Interviewer: Which surface of the target does the binder cover?

Designer: A run of loops toward the C-terminal end of the sequence, mixing hydrophobic and charged side chains with exposed backbone. The target is a BspA family leucine-rich repeat surface protein from Mycoplasma capricolum, possibly just one domain. Every structure and binding outcome here is computed, not measured.

Interviewer: The target sequence is: MTIVQKNTKKVPKHLPLKINSLDETFKGLKSEKIENLEKWDTKNIKFLTKTFVDTDNFNQSINSWDVSNVIDMTKAFAGAKKFNIKFKFLRYIKG

The starting nanobody is: QVQLQESGGGLVMTGGSLRLSCAVSGRTFNAFDFAWFRQAPGKEREFVSGMNVAIDSTYSADSVKDRFTISRDKTKNTVYLQMNSLKPEDTAVYYCAASFTMSTGPITNAKDYTYWGQGTQVTVSS

Modelled complex:
Amino acid sequence: MTIVQKNTKKVPKHLPLKINSLDETFKGLKSEKIENLEKWDTKNIKFLTKTFVDTDNFNQSINSWDVSNVIDMTKAFAGAKKFNIKFKFLRYIKG
Amino acid sequence: QVQLQESGGGLVMTGGSLRLSCAVSGRTFNAFDFAWFRQAPGKEREFVSGMNVAIDSTYSADSVKDRFTISRDKTKNTVYLQMNSLKPEDTAVYYCAASFTMSTGPITNAKDYTYWGQGTQVTVSS
């Protein structure tokens, strides 16, 4: 999936079914929150590498995301200046 | 199935160095947070050093800060603990652990780690 514009505040409600990677998608994002982001069905996502790297203000909960099939999340939040929400778990555990 | 296997322990003199290795099986190496814990005779298992994959950071217990460094090699699916300036009080069984729970902060409680190795003995003599 391509990198979005840094001032993006809204994404499509549906994540295309063919997408299995969000590599760098929100790199350098300046927005605090993105409308519809929490509604994405992420069960097909395998890669979250650098997804929110170097974001300025992003601090939105994505606890709704199913990350059970993710195999790489290296630096997903590295340099995320404001991302410090107090919950400790971002992943659903699937048995 | 995820499996962890430690190696590299042994006997070393005070002031010496060792590097521990933890071989990790499975496809999710880059999705885990990793840590080293240790347990000395008669003591509870205690946190040593950890790494958070999502923010690409490492952190250590105060007692080993500046002496121990956790690292990894993604091409070998291996986690390391470099132990320098060893002291007799570092004598313990050292365990590698992995958490499948994504976090953006330190995970220092053993209960938050799902996968564990069998341990490797480190003995530091005077």

Designer: Numbering is sequential along each chain. Residues from 67 to 94 in this discussion belong to the target, all others to the binder. Each trial is compared with the parent, the best design so far.

Interviewer: First comes D56Y in CDR2, where Asp56 forms a salt bridge with the target's Lys75. Is the predicted effect enhancing, neutral or detrimental?

Designer: Enhancing, so it is kept. Tyr56 lies against Thr74 and Lys75. Broader packing by the ring probably outweighs the lost charge pair.

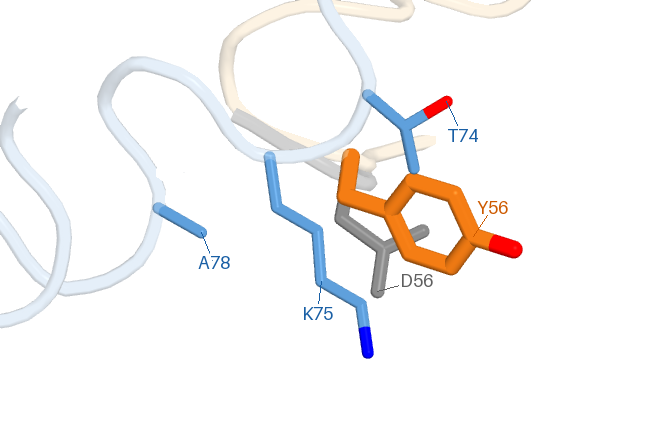
D56Y beside target Thr74 and Lys75, with the old side chain gray, the new one orange and target residues blue. The close-ups each come from a single predicted structure, whose polar contacts are dashed; some don't hold up in repeat predictions, and the text doesn't count them.

Interviewer: In CDR1, Ala31 touches Ile71. Does A31I lose or gain predicted affinity?

Designer: It loses affinity. Ile31 reaches Val70 through Met73 and also Ile93, while the binder's Tyr115 loses Ile93. The larger side chain may crowd the site.

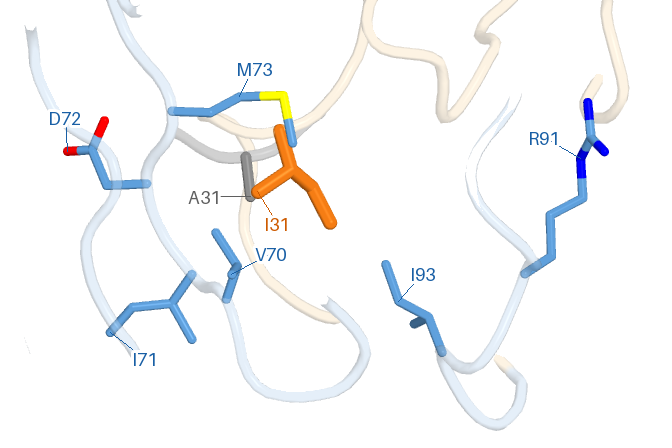
A31I with target Val70 through Met73 and Ile93.

Interviewer: In CDR3, Phe100 rests on Arg91. Explain whether F100W gains or loses affinity in the model.

Designer: Neither, and the parent stays. Trp100 rests on Ile93 instead, which Tyr115 again loses. It looks like an even exchange.

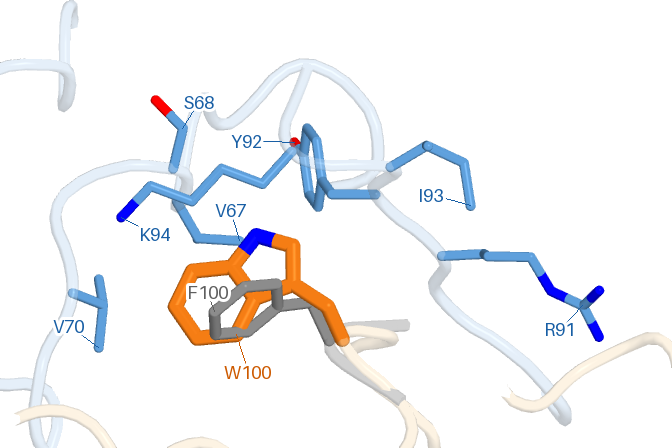
F100W with target Arg91 and Ile93.

Interviewer: CDR3's Thr104 now touches Phe83 and Phe87 and hydrogen-bonds to the Ile85 backbone. What would you anticipate from T104E?

Designer: A predicted decline. Glu104 contacts Lys86 and Phe87 but gives up Phe83 and the hydrogen bond. A carboxylate cannot donate to backbone carbonyls, which may be the problem.

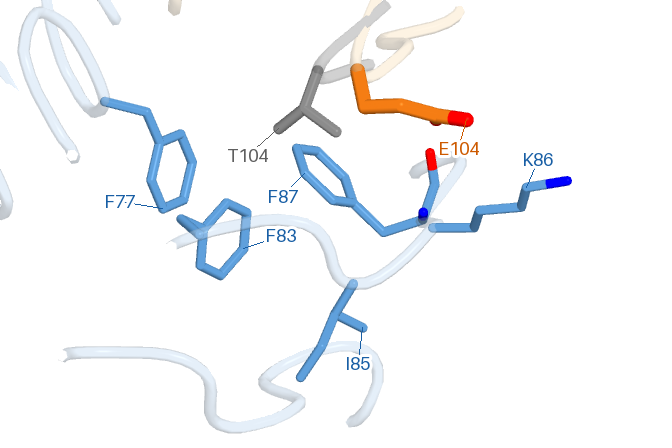
T104E with target Phe83, Ile85, Lys86 and Phe87.

Interviewer: Next, T104K replaces that same threonine, together with V53I in CDR2. Val53 touches Met73 and Thr74 and pairs with the Lys75 backbone. Is predicted binding increased, decreased or unchanged?

Designer: Increased, and both carry forward. Lys104 touches Phe83 and hydrogen-bonds to the backbone of Ala80 and Phe83, as suits a long donor. Ile53 keeps Thr74 and the pairing but leaves Met73. Neither mutation can take sole credit.

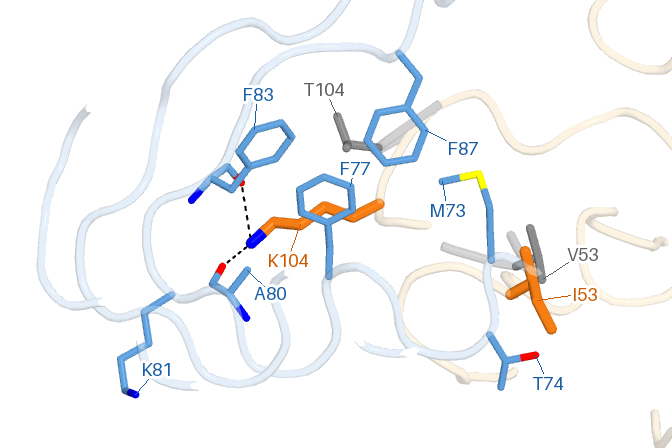
V53I and T104K with target Met73, Thr74, Ala80 and Phe83.

Interviewer: I53V reverses that CDR2 change, alongside S103G in CDR3, where Ser103 grazes Lys86 and Phe87. How would you classify the predicted effect?

Designer: Neutral, so the parent stays. Val53 regains Met73, and Gly103 only brushes Phe87. This hints that Lys104 drove the previous gain, though the glycine clouds the comparison.

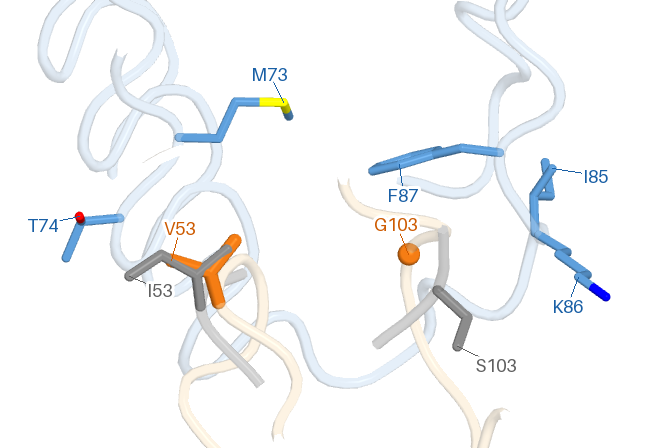
I53V and S103G with target Met73, Thr74, Lys86 and Phe87.

Interviewer: Phe100 now sits against Val67, Val70, Met73 and Arg91. Is F100N predicted to lose or gain affinity?

Designer: It loses affinity. Asn100 touches only Tyr92. A small polar group probably cannot cover this largely hydrophobic patch, whereas tryptophan was tolerated.

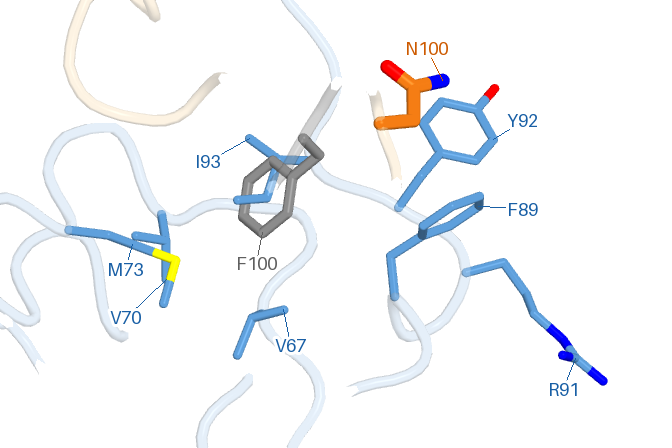
F100N with target Val67, Val70, Met73, Arg91 and Tyr92.

Interviewer: Now T28Y, A54I and M102F, one per CDR. Thr28 touches Ile71. Ala54 touches Phe87 and bonds backbone to backbone with Ala76, Phe77 and Ala78, as Met102 does with Phe87. What happens to modelled affinity?

Designer: It rises, and all three are kept. Tyr28 covers Val70 and Ile71 and hydrogen-bonds to the Ser68 backbone. Both other positions keep their backbone bonds, and Ile54 packs among Met73, Ala76, Phe77 and Phe87. Filling that hydrophobic cluster plausibly helps, although Phe100 retains only Arg91.

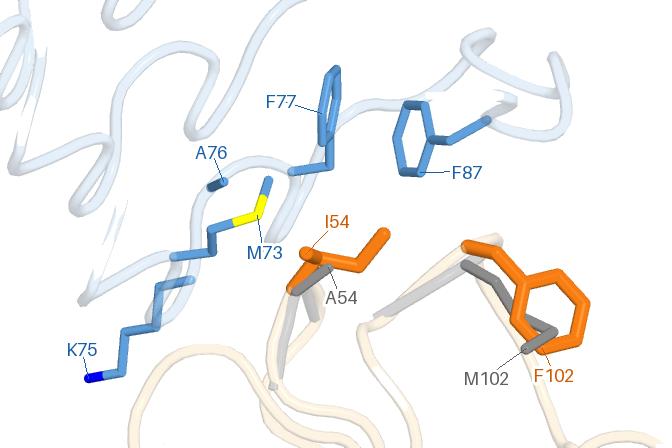
A54I and M102F with target Met73, Ala76, Phe77 and Phe87.

Interviewer: I54A, Y56D and F102M restore starting residues, replacing Ile54 in that cluster, Tyr56 on Thr74 and Lys75, and Phe102 paired with Phe87. What do you expect for binding?

Designer: A large predicted decline. Ala54 packs only against Phe77, and Asp56 only against Lys75. Met102 adds contacts with Met73, Phe87 and Phe89, but these apparently cannot offset the thinner CDR2 packing.

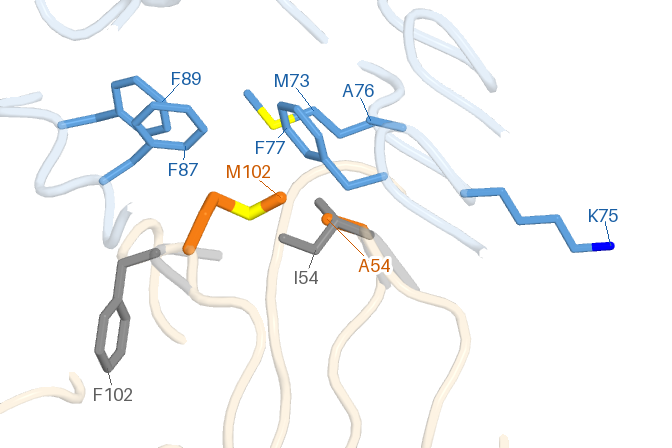
I54A and F102M with target Met73, Phe77, Phe87 and Phe89.

Interviewer: Take R27L, A31L and K104Y. CDR1's Arg27 touches Ile71 near the like-charged Lys94, Ala31 skims Val70 through Met73 and Arg91, and Lys104 holds the Ala80 and Phe83 backbone. Is predicted binding increased, decreased or unchanged?

Designer: Greatly decreased. The binder cannot be placed reliably, so no contacts explain it. Crowding at 31 and losing lysine's bonds are both candidates.

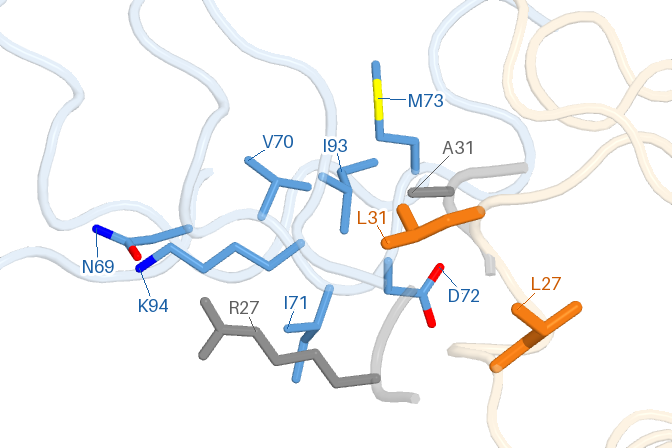
R27L and A31L with target Val70, Ile71, Met73 and Lys94.

Interviewer: Then R27W, I55K and Y56N. Arg27 sits on Ile71, CDR2's Ile55 grazes Phe77 and Ala78, and Tyr56 covers Thr74 and Lys75. Enhancing, neutral or detrimental?

Designer: Strongly detrimental in the prediction, again without a trustworthy placement. Losing the Tyr56 ring may contribute, but the mutations cannot be separated.

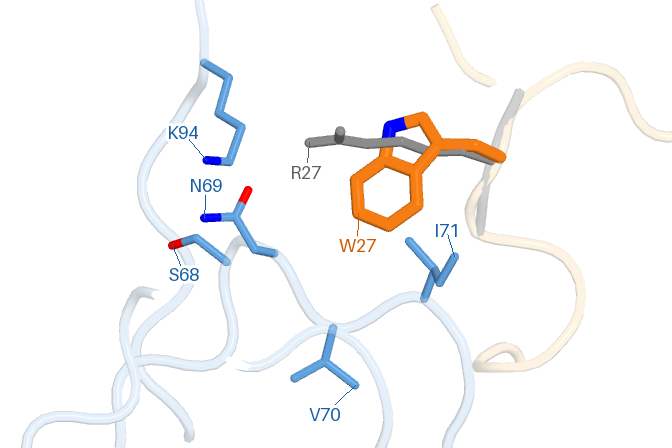
R27W laid onto the parent's pose, with target Ile71 and Lys94.

Interviewer: CDR3's Thr101 contacts Met73. Does T101M lose or gain computed affinity?

Designer: It loses affinity. Met101 lies against Lys88 instead, and Phe102 takes up Met73. The short threonine may fit better, though the contacts leave the cause unclear.

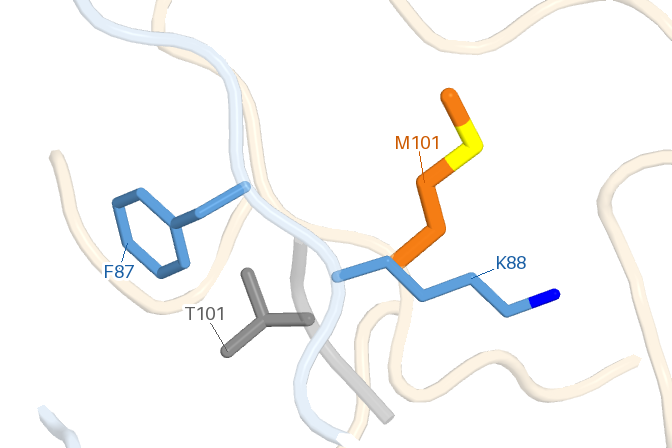
T101M with target Phe87 and Lys88, the parent laid onto the variant's pose.

Interviewer: Consider Y28R, F102L and S103L. Tyr28 holds Ser68, Val70 and Ile71, Phe102 pairs with Phe87, and Ser103 skims Lys86 and Phe87. Explain how predicted affinity responds.

Designer: It falls, and the binder shifts. Arg28 keeps the Ser68 bond but loses the packing. Leu102 touches Met73, Phe87 and Phe89 without the backbone pairing, and Leu103 just brushes Phe87. Either loss could matter.

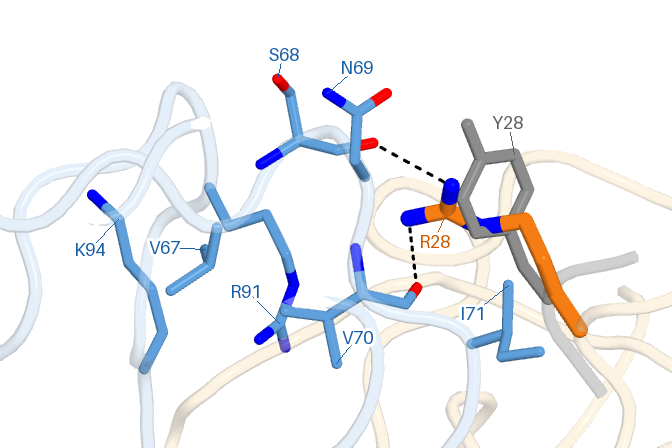
Y28R with target Ser68, Val70 and Ile71.

Interviewer: Ala31 and Ile55 make only glancing contacts, while Ile53 touches Thr74 and pairs with Lys75. What would you anticipate from A31K, I53R and I55S?

Designer: A steep predicted decline. Lys31 hydrogen-bonds to the backbone of Val67, Val70 and Tyr92, Arg53 bonds to Tyr92, and Ser55 grazes Ala78. But Ile54 loses Met73 and Phe87, and Tyr28 loses Ser68. The long side chains seem to disturb better contacts.

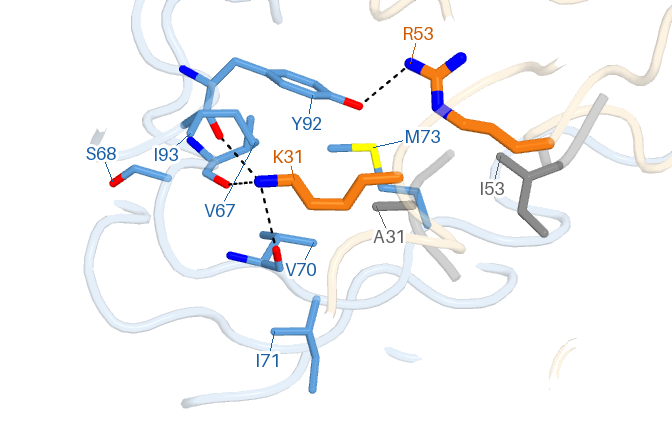
A31K and I53R with target Val67, Val70, Ile71 and Tyr92.

Interviewer: Next are N30I, I53P and F102Y. CDR1's Asn30 touches Asp72, and the three old residues pair with the backbone of Met73, Lys75 and Phe87, respectively. Is predicted binding increased, decreased or unchanged?

Designer: Sharply decreased, with no dependable model of the complex. Proline lacks an amide hydrogen and restricts the backbone, so it might break the pairing, but that is a guess.

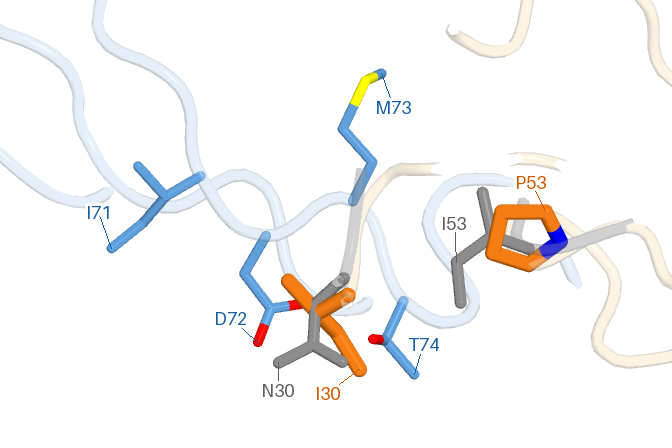
N30I and I53P laid onto the parent's pose, with target Asp72, Met73 and Thr74.

Interviewer: What about I54A alone, removing the side chain among Met73, Ala76, Phe77 and Phe87? Classify its predicted effect.

Designer: Detrimental. Ala54 keeps the backbone bonds but loses the packing, which supports a contribution from isoleucine itself. The drop is smaller than with the triple reversion, so Y56D, F102M or both probably added to that one.

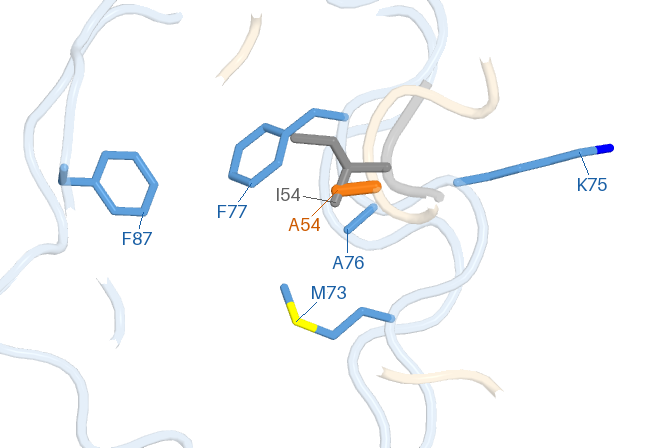
I54A with target Met73, Ala76, Phe77 and Phe87.

Interviewer: Which design comes out best?

Designer: The one carrying T28Y, V53I, A54I, Y56D's opposite D56Y, M102F and T104K. Its predicted binding is far better than the start's, and its interface is modelled with confidence.

Its sequence is: QVQLQESGGGLVMTGGSLRLSCAVSGRYFNAFDFAWFRQAPGKEREFVSGMNIIIYSTYSADSVKDRFTISRDKTKNTVYLQMNSLKPEDTAVYYCAASFTFSKGPITNAKDYTYWGQGTQVTVSS

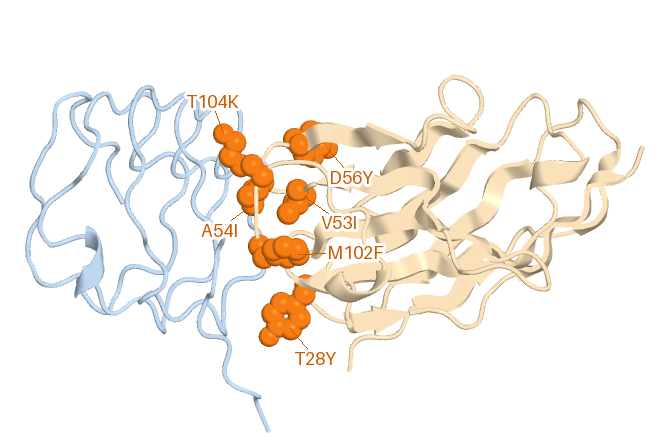
The whole final complex, target pale blue and binder pale orange, with side chains that differ from the start as orange spheres.

Interviewer: What does this target want from a binder?

Designer: The predictions favor backbone pairing from binder positions 30, 53, 54 and 102, reinforced by hydrophobic packing. The clearest preferences are isoleucine at 54, against the target's Met73, Phe77 and Phe87, tyrosine at 56 over Thr74 and Lys75, and an aromatic ring at 100. Tyr28, Phe102 and the hydrogen-bond donor Lys104 also feature, though each arrived with other mutations. Valine or isoleucine appears to serve at 53.

They disfavor bulk at 31, asparagine at 100, methionine at 101 and glutamate at 104. New contacts seem to offer little when they displace the existing packing or backbone bonds.